Researcher: The target is a RelE/ParE family toxin from a type II toxin-antitoxin system of Sulfobacillus. Its sequence is: MSRIRFARRALQDLWDYDRWRGHPNQGWDPVAFLLRQTISVYLERFPTYDELPFRALTIWDEPHGRLLDIELKRVLIAFRGKRFRVYVGPGVDPAELLVWRIRHPRQRPIEE

The starting design is a helical minibinder of 81 residues: MTDEEKVRFAARQLRRYKRIMKDFIERSEDEAKRNLAENLVDEVDFARDFYRKRAAGDPAAQRAFERAARWIERRMRRVIA

Predicted starting complex, target first:
């Protein structure tokens, strides 16, 4: 079992999705919280980054208009009938996974 | 109990769960269970941030916060058993 950490941008992605889908008038559930939990439960079963069964991809840094220096694994995670693209990198130690970005299937891909 | 009192109670319970899990992390010899407990500590922190941003003044968000607290409690009990 691994530790799952979320980068600030990934937390912002969760909150952005929550504002879009989790409107209080529709929602008995906070979708940011539930999506985060779904991602964590899926990823924590993999002891290390290398054991994630996904190909590492070069990722475009949209805010800076450039490719990142590191590669991330794009993990496809089902949530409420959608396949979210979850971009995962290694943490500071082998038992830690860092979630960099969380993209809805309708958002533009950020991998090269 | 009012909705605001229910939210305050859930927040107090989450602080208690965080303390229990931190104590467990320090004493457990099971690395897998320590890692799961650390994930739940982070979940408590995220749920509390949700309270500040979403639950105040919104009964539906307050009820969702209470469900999140109960969900965390159930997972904690399985991890530290």
């Amino acid at each position: 079992m691994s530790r799952i950490r979320f980068a600030r941008r990934a937390l912002q992605d969760l909150w952005d999705y929550d504002r879009w889908r989790g409107h209080p008038n529709q929602g008995w559930d906070p979708v940011a919280f539930l999506l985060r939990q779904t991602i964590s439960v899926y990823l924590e079963r993999f002891p290390t980054y290398d054991e994630l069964p996904f190909r590492a991809l070069t990722i475009w840094d949209e805010p800076h208009g450039r490719l990142l220096d590191i590669e991330l694994k794009r993990v496809l995670i089902a949530f409420r009938g959608k396949r979210f693209r979850v971009y995962v990198g290694p943490g500071v130690d082998p038992a830690e996974l860092l979630v960099w970005r969380i993209r809805h299937p309708r958002q533009r891909p950020i991998e090269e | 109990m009012t909705d605001e009192e229910k939210v305050r109670f859930a927040a107090r319970q989450l602080r208690r769960y965080k303390r229990i899990m931190k104590d467990f992390i320090e004493r457990s010899e099971d690395e897998a269970k320590r890692n799961l407990a650390e994930n739940l500590v982070d979940e408590v922190d995220f749920a509390r941030d949700f309270y500040r941003k979403r639950a105040a003044g919104d009964p539906a968000a307050q009820r969702a916060f209470e469900r999140a607290a109960r969900w965390i409690e159930r997972r904690m009990r399985r991890v530290i058993a």

Where does it sit?

Modeller: Its second and third helices cover the target's N-terminal segment, from Met1 into the first strand, and a helical surface that includes Trp15, Phe33, Arg36 and Glu44. Nothing here is measured in a lab: the structures are computed, and each effect is judged from the predicted interface. Each mutant is compared with the template, the best design so far.

Researcher: In helix 2, binder Asn39 hydrogen-bonds to target Glu44 and the backbone of Ser2 and Ile4. Is N39H a gain, a loss or a wash?

Modeller: A large predicted loss. The mutant cannot be placed reliably on the target. Asparagine's amide both donates and accepts hydrogen bonds, and a bulkier ring probably cannot reproduce that geometry.

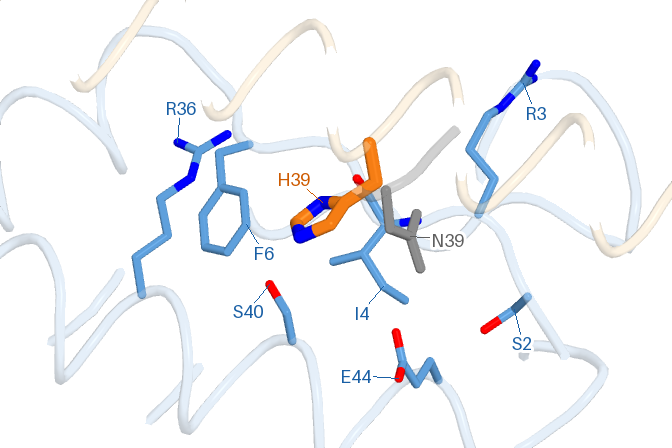
N39H beside target Ser2, Arg3, Ile4 and Glu44, with the old side chain gray, the new one orange and target residues blue. Only one of the repeated predictions is pictured each time, with dashes for its possible hydrogen bonds; only those that persist from model to model count as bonds in the text.

Researcher: Binder Glu43, a turn along, makes a salt bridge to target Arg36 and a hydrogen bond to Gln37. What is the net effect of E43Y?

Modeller: A large loss in predicted binding. Tyrosine rests against target Phe33 instead, and that packing apparently cannot replace the charge pairing and hydrogen bond.

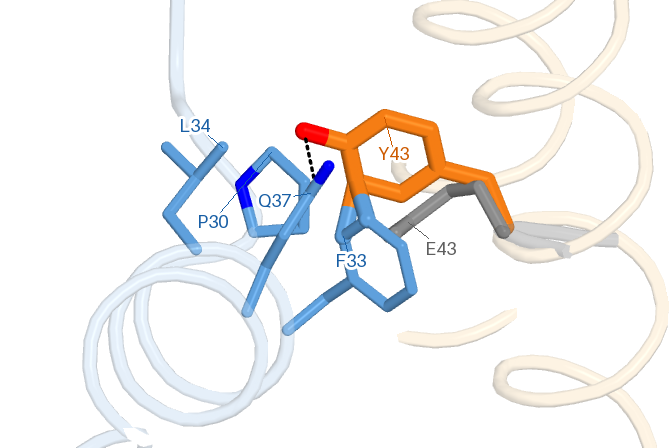
E43Y near target Phe33 and Gln37, with the old binder laid onto the new pose.

Researcher: Back at binder Asn39, against the target's first strand and Glu44, is N39D worth pursuing?

Modeller: No, it is predicted to bind far worse, and no trustworthy arrangement emerges. Aspartate keeps the size, but its side chain cannot donate hydrogen bonds and probably repels target Glu44.

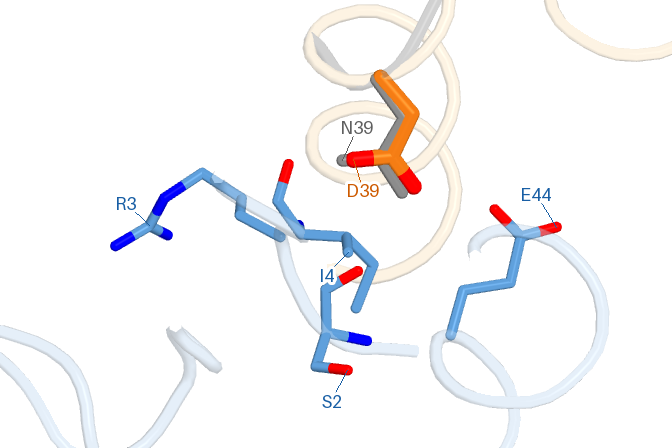
N39D laid onto the earlier design's pose, with target Ser2, Arg3, Ile4 and Glu44.

Researcher: In helix 3, binder Ala60 only grazes target Trp28. Does A60R gain, lose or break even?

Modeller: It gains in the prediction and becomes the template. Arginine lies against target Trp28, probably because its long chain reaches a ring that a methyl group hardly can. Its flat, positive tip also suits aromatic surfaces.

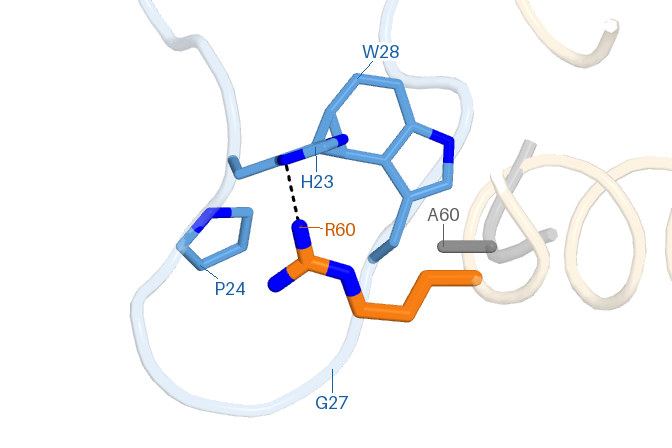
A60R with target His23, Pro24, Gly27 and Trp28.

Researcher: Binder Asp58 sits in a loop, with no lasting target contact. What does D58S do to binding overall?

Modeller: No net effect is predicted, so Asp58 stays. Serine finds no steady partner either, which may be why the swap matters so little.

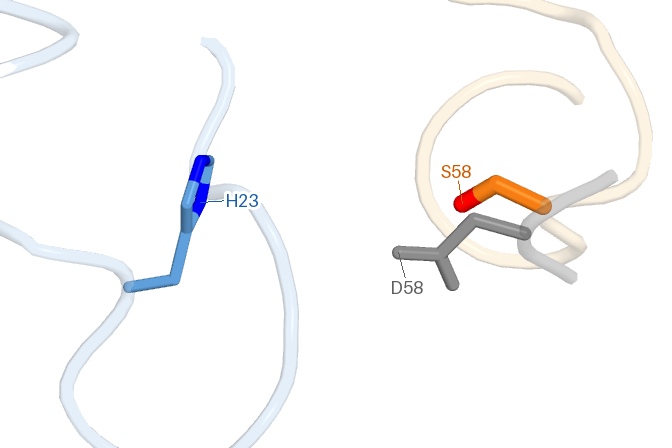
D58S with target His23.

Researcher: Binder Ala64, in helix 3, nestles against target Trp28 and Pro30. Is A64I worth keeping?

Modeller: Not for binding, which is predicted to be about the same. Isoleucine keeps target Pro30 but gives up Trp28, so the added bulk seems to buy nothing.

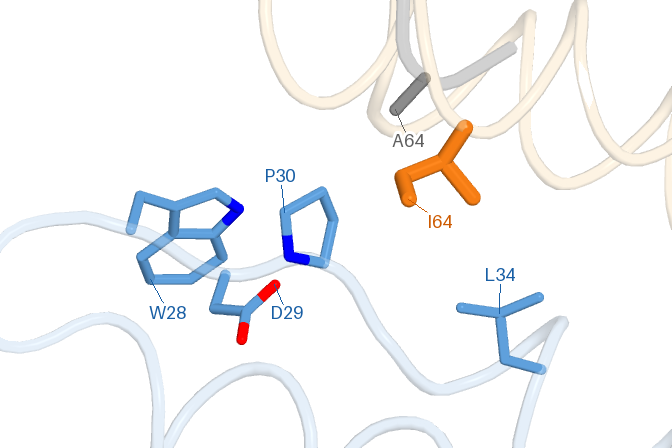
A64I with target Trp28, Asp29, Pro30 and Leu34.

Researcher: Binder Glu38, in helix 2, lies along target Arg3 and forms a salt bridge with it. Quick check on E38S: gain, loss or wash?

Modeller: A predicted gain, so Ser38 joins Arg60 in the template. Serine still touches target Arg3 and now hydrogen-bonds to Arg5. A small hydroxyl may fit this strand better, and an exposed salt bridge is often worth little because water competes for both charges.

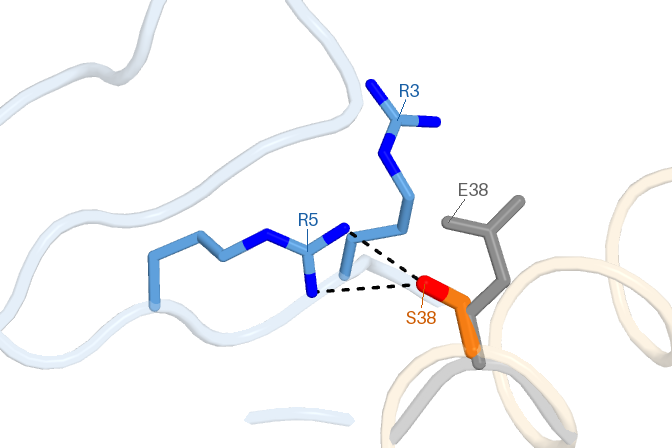
E38S with target Arg3 and Arg5.

Researcher: On this template, binder Asn39 still bonds to the target's strand backbone and Glu44. What is the net effect of N39D here?

Modeller: A large predicted loss, again without a dependable placement. The neighbouring serine apparently does nothing to relieve the need for a neutral amide.

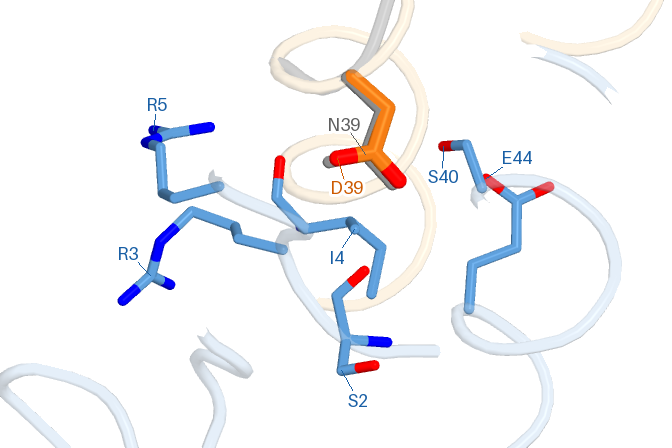
N39D laid onto the earlier design's pose, with target Ser2, Ile4, Arg5 and Glu44.

Researcher: Binder Phe50, in helix 2, sits against target Trp15 and Pro30. Is F50I worth pursuing?

Modeller: No, it is expected to bind worse. Isoleucine touches both, and target Phe33 too, so the contacts alone don't explain the drop. Perhaps a flat ring fills the space better than a branched chain.

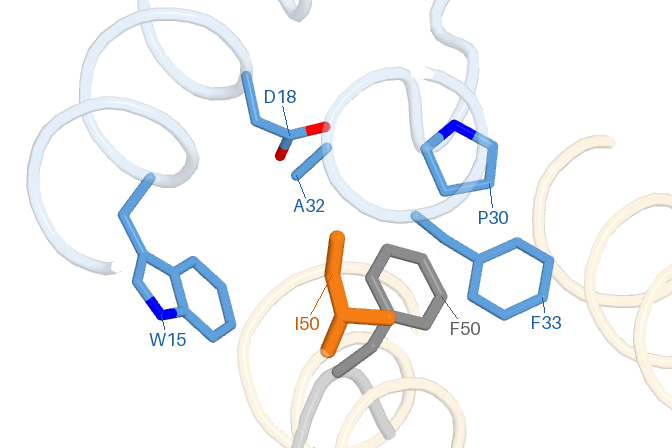
F50I with target Trp15, Pro30 and Phe33.

Researcher: Next door, binder Asp49 just brushes target Trp15. Is D49E a gain, a loss or neither?

Modeller: Neither, by the prediction, and the template stands. Glutamate keeps the charge and makes no persistent target contact, suggesting a peripheral position.

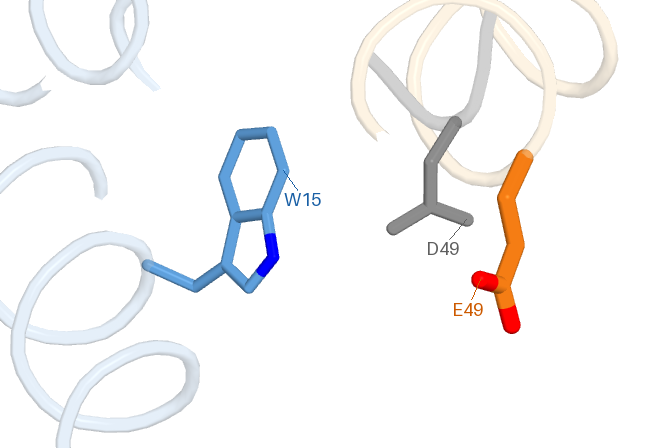
D49E with target Trp15.

Researcher: Binder Arg67, in helix 3, forms a salt bridge with target Asp29. How does binding change with R67Y?

Modeller: Predicted binding hardly moves, so Arg67 remains. Tyrosine loses the bridge and only skims target Leu34, which suggests that this charge pair contributes little.

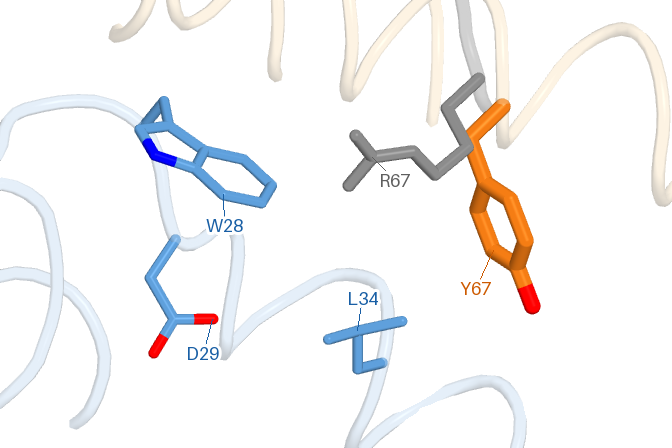
R67Y with target Trp28, Asp29 and Leu34.

Researcher: Binder Ala61, early in helix 3, has no regular partner on the target. Is A61G worth taking forward?

Modeller: Not for binding; the prediction is essentially unchanged. Glycine grazes target Trp28. Elsewhere, binder Glu43 meets target Phe33, while binder Asp42 loses a salt bridge to target Arg5. These shifts may be minor or may cancel.

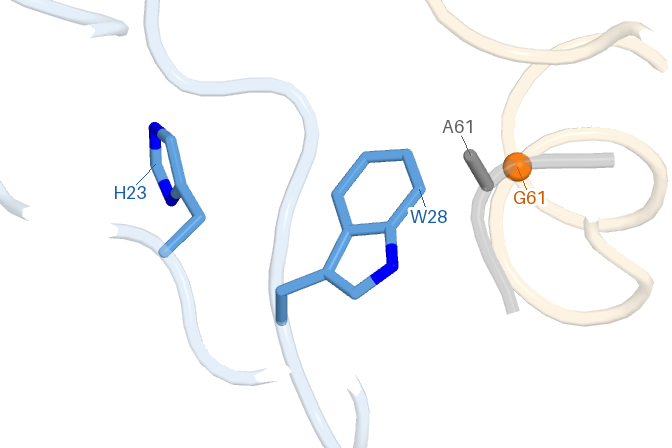
A61G with target His23 and Trp28.

Researcher: Binder Glu31, at the start of helix 2, makes glancing contact with target Ala95. For E31D, gain, loss or wash?

Modeller: A predicted wash, leaving the template as it is. The shorter acid loses that faint contact, which probably offers little anyway.

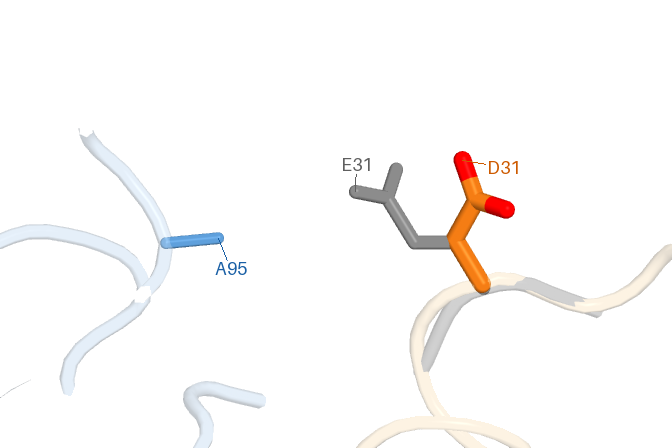
E31D with target Ala95.

Researcher: Binder Glu31 brushes target Ala95, and binder Ala47, also in helix 2, rests on target Phe33. What is the net effect of E31R with A47E?

Modeller: A large loss in predicted binding, with no credible docking to inspect. Pressing a carboxylate against target Phe33 could be costly, but neither mutation appears alone, so the cause remains open.

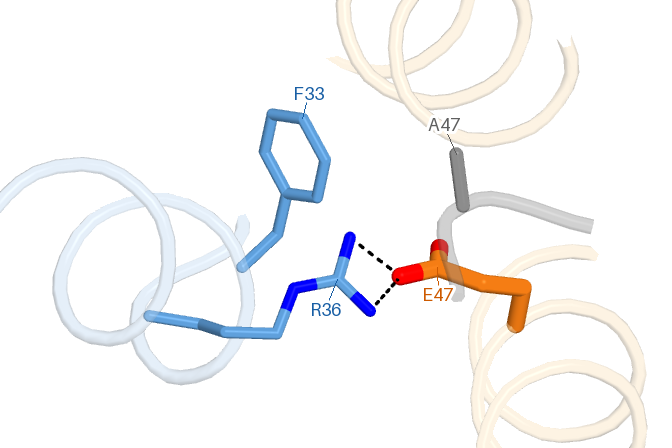
A47E with target Phe33 and Arg36.

Researcher: Binder Trp71, in helix 3, touches target Gln37 only lightly in this template. Is W71R worth pursuing?

Modeller: No, modelled binding is far worse. Arginine holds no steady target contact, and the binder sits differently. So light a contact doesn't explain that; the large ring may help support the binder's shape or orientation.

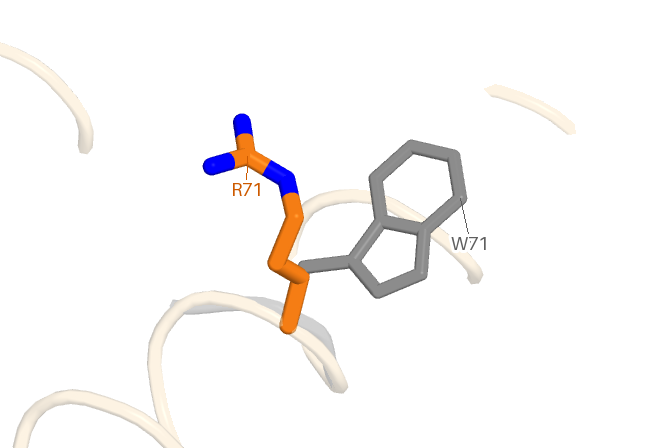
W71R with the old binder laid onto the new pose and no target residue close enough to draw.

Researcher: In helix 2, binder Ala47 rests on target Phe33, and binder Lys53 on target Trp15. Are A47G and K53R together a gain, a loss or a wash?

Modeller: A predicted gain, and both enter the template. Binder Gly47 only skims target Phe33, while binder Arg53 stays against target Trp15. Binder Leu14 now reaches target Phe33, and binder Glu43 adds packing against target Arg36 and a hydrogen bond to Ser40, though binder Ser38 leaves target Arg3. Glycine may let the helices settle closer, or arginine may cover the tryptophan better; neither can be credited separately.

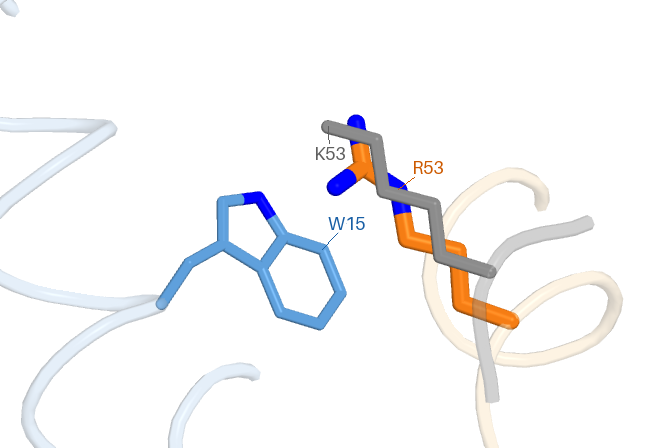
K53R with target Trp15.

Researcher: Binder Asp30, in a loop, has no stable target contact. Binder Glu43 has its salt bridge to target Arg36, hydrogen bond to Ser40 and packing with Gln37. What is the net effect of D30N with E43D?

Modeller: A large predicted loss. Binder Asn30 finds no partner, and Asp43 keeps only the salt bridge. Binder Leu14 loses target Phe33, and binder Ser38 and Asp42 lose target Arg5, although the serine regains target Arg3. The shorter acid may pull the helix out of position, but D30N could also contribute.

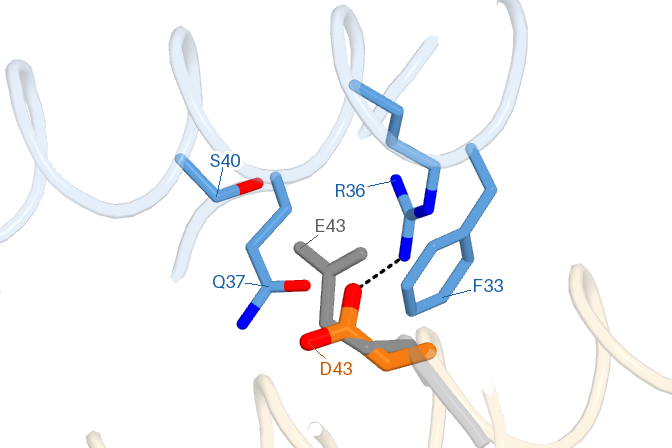
E43D with target Phe33, Arg36, Gln37 and Ser40.

Researcher: Which design comes out best overall?

Modeller: The one carrying E38S, A47G, K53R and A60R. It is predicted to bind far better than the start, with a confidently modelled interface: MTDEEKVRFAARQLRRYKRIMKDFIERSEDEAKRNLASNLVDEVDFGRDFYRRRAAGDPRAQRAFERAARWIERRMRRVIA

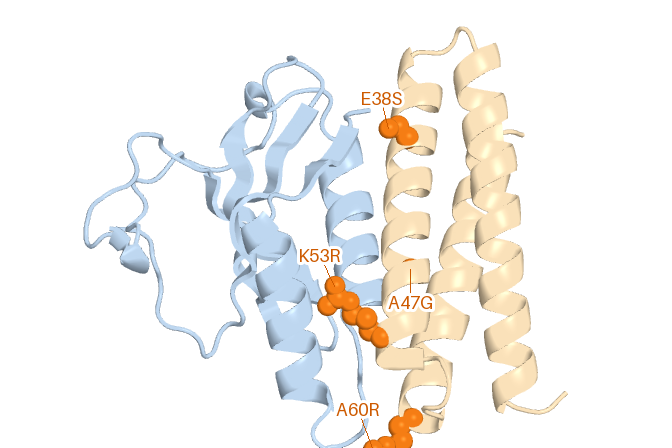
The final complex, with the target pale blue, the binder pale orange and the side chains that differ from the start as orange spheres.

Researcher: What does this target want from a binder?

Modeller: The predictions favor precise polar contacts from helix 2. They prefer asparagine at binder position 39, for the target's strand backbone and Glu44, and glutamate at 43, long enough to engage target Arg36, Gln37 and Ser40. At binder position 38, a small serine facing target Arg5 does better than glutamate.

They also favor broad side chains over the target's aromatic rings: binder Phe50 against target Trp15 and Pro30, and binder Arg60 against target Trp28. Binder Gly47 and Arg53 are favored as a pair. Binder Trp71, which ends up against target Gln37, Thr38 and Val41, is worth retaining. Binder Phe46 sits among target Leu11, Leu14, Trp15 and Phe33 and looks central, though no mutant tests it.

On the binder, the predictions disfavor histidine or aspartate at 39, tyrosine at 43, isoleucine at 50 and arginine at 71, along with the pairs E31R with A47E and D30N with E43D. Keeping only the size or the charge of a side chain appears insufficient where its hydrogen bonds must meet the target exactly.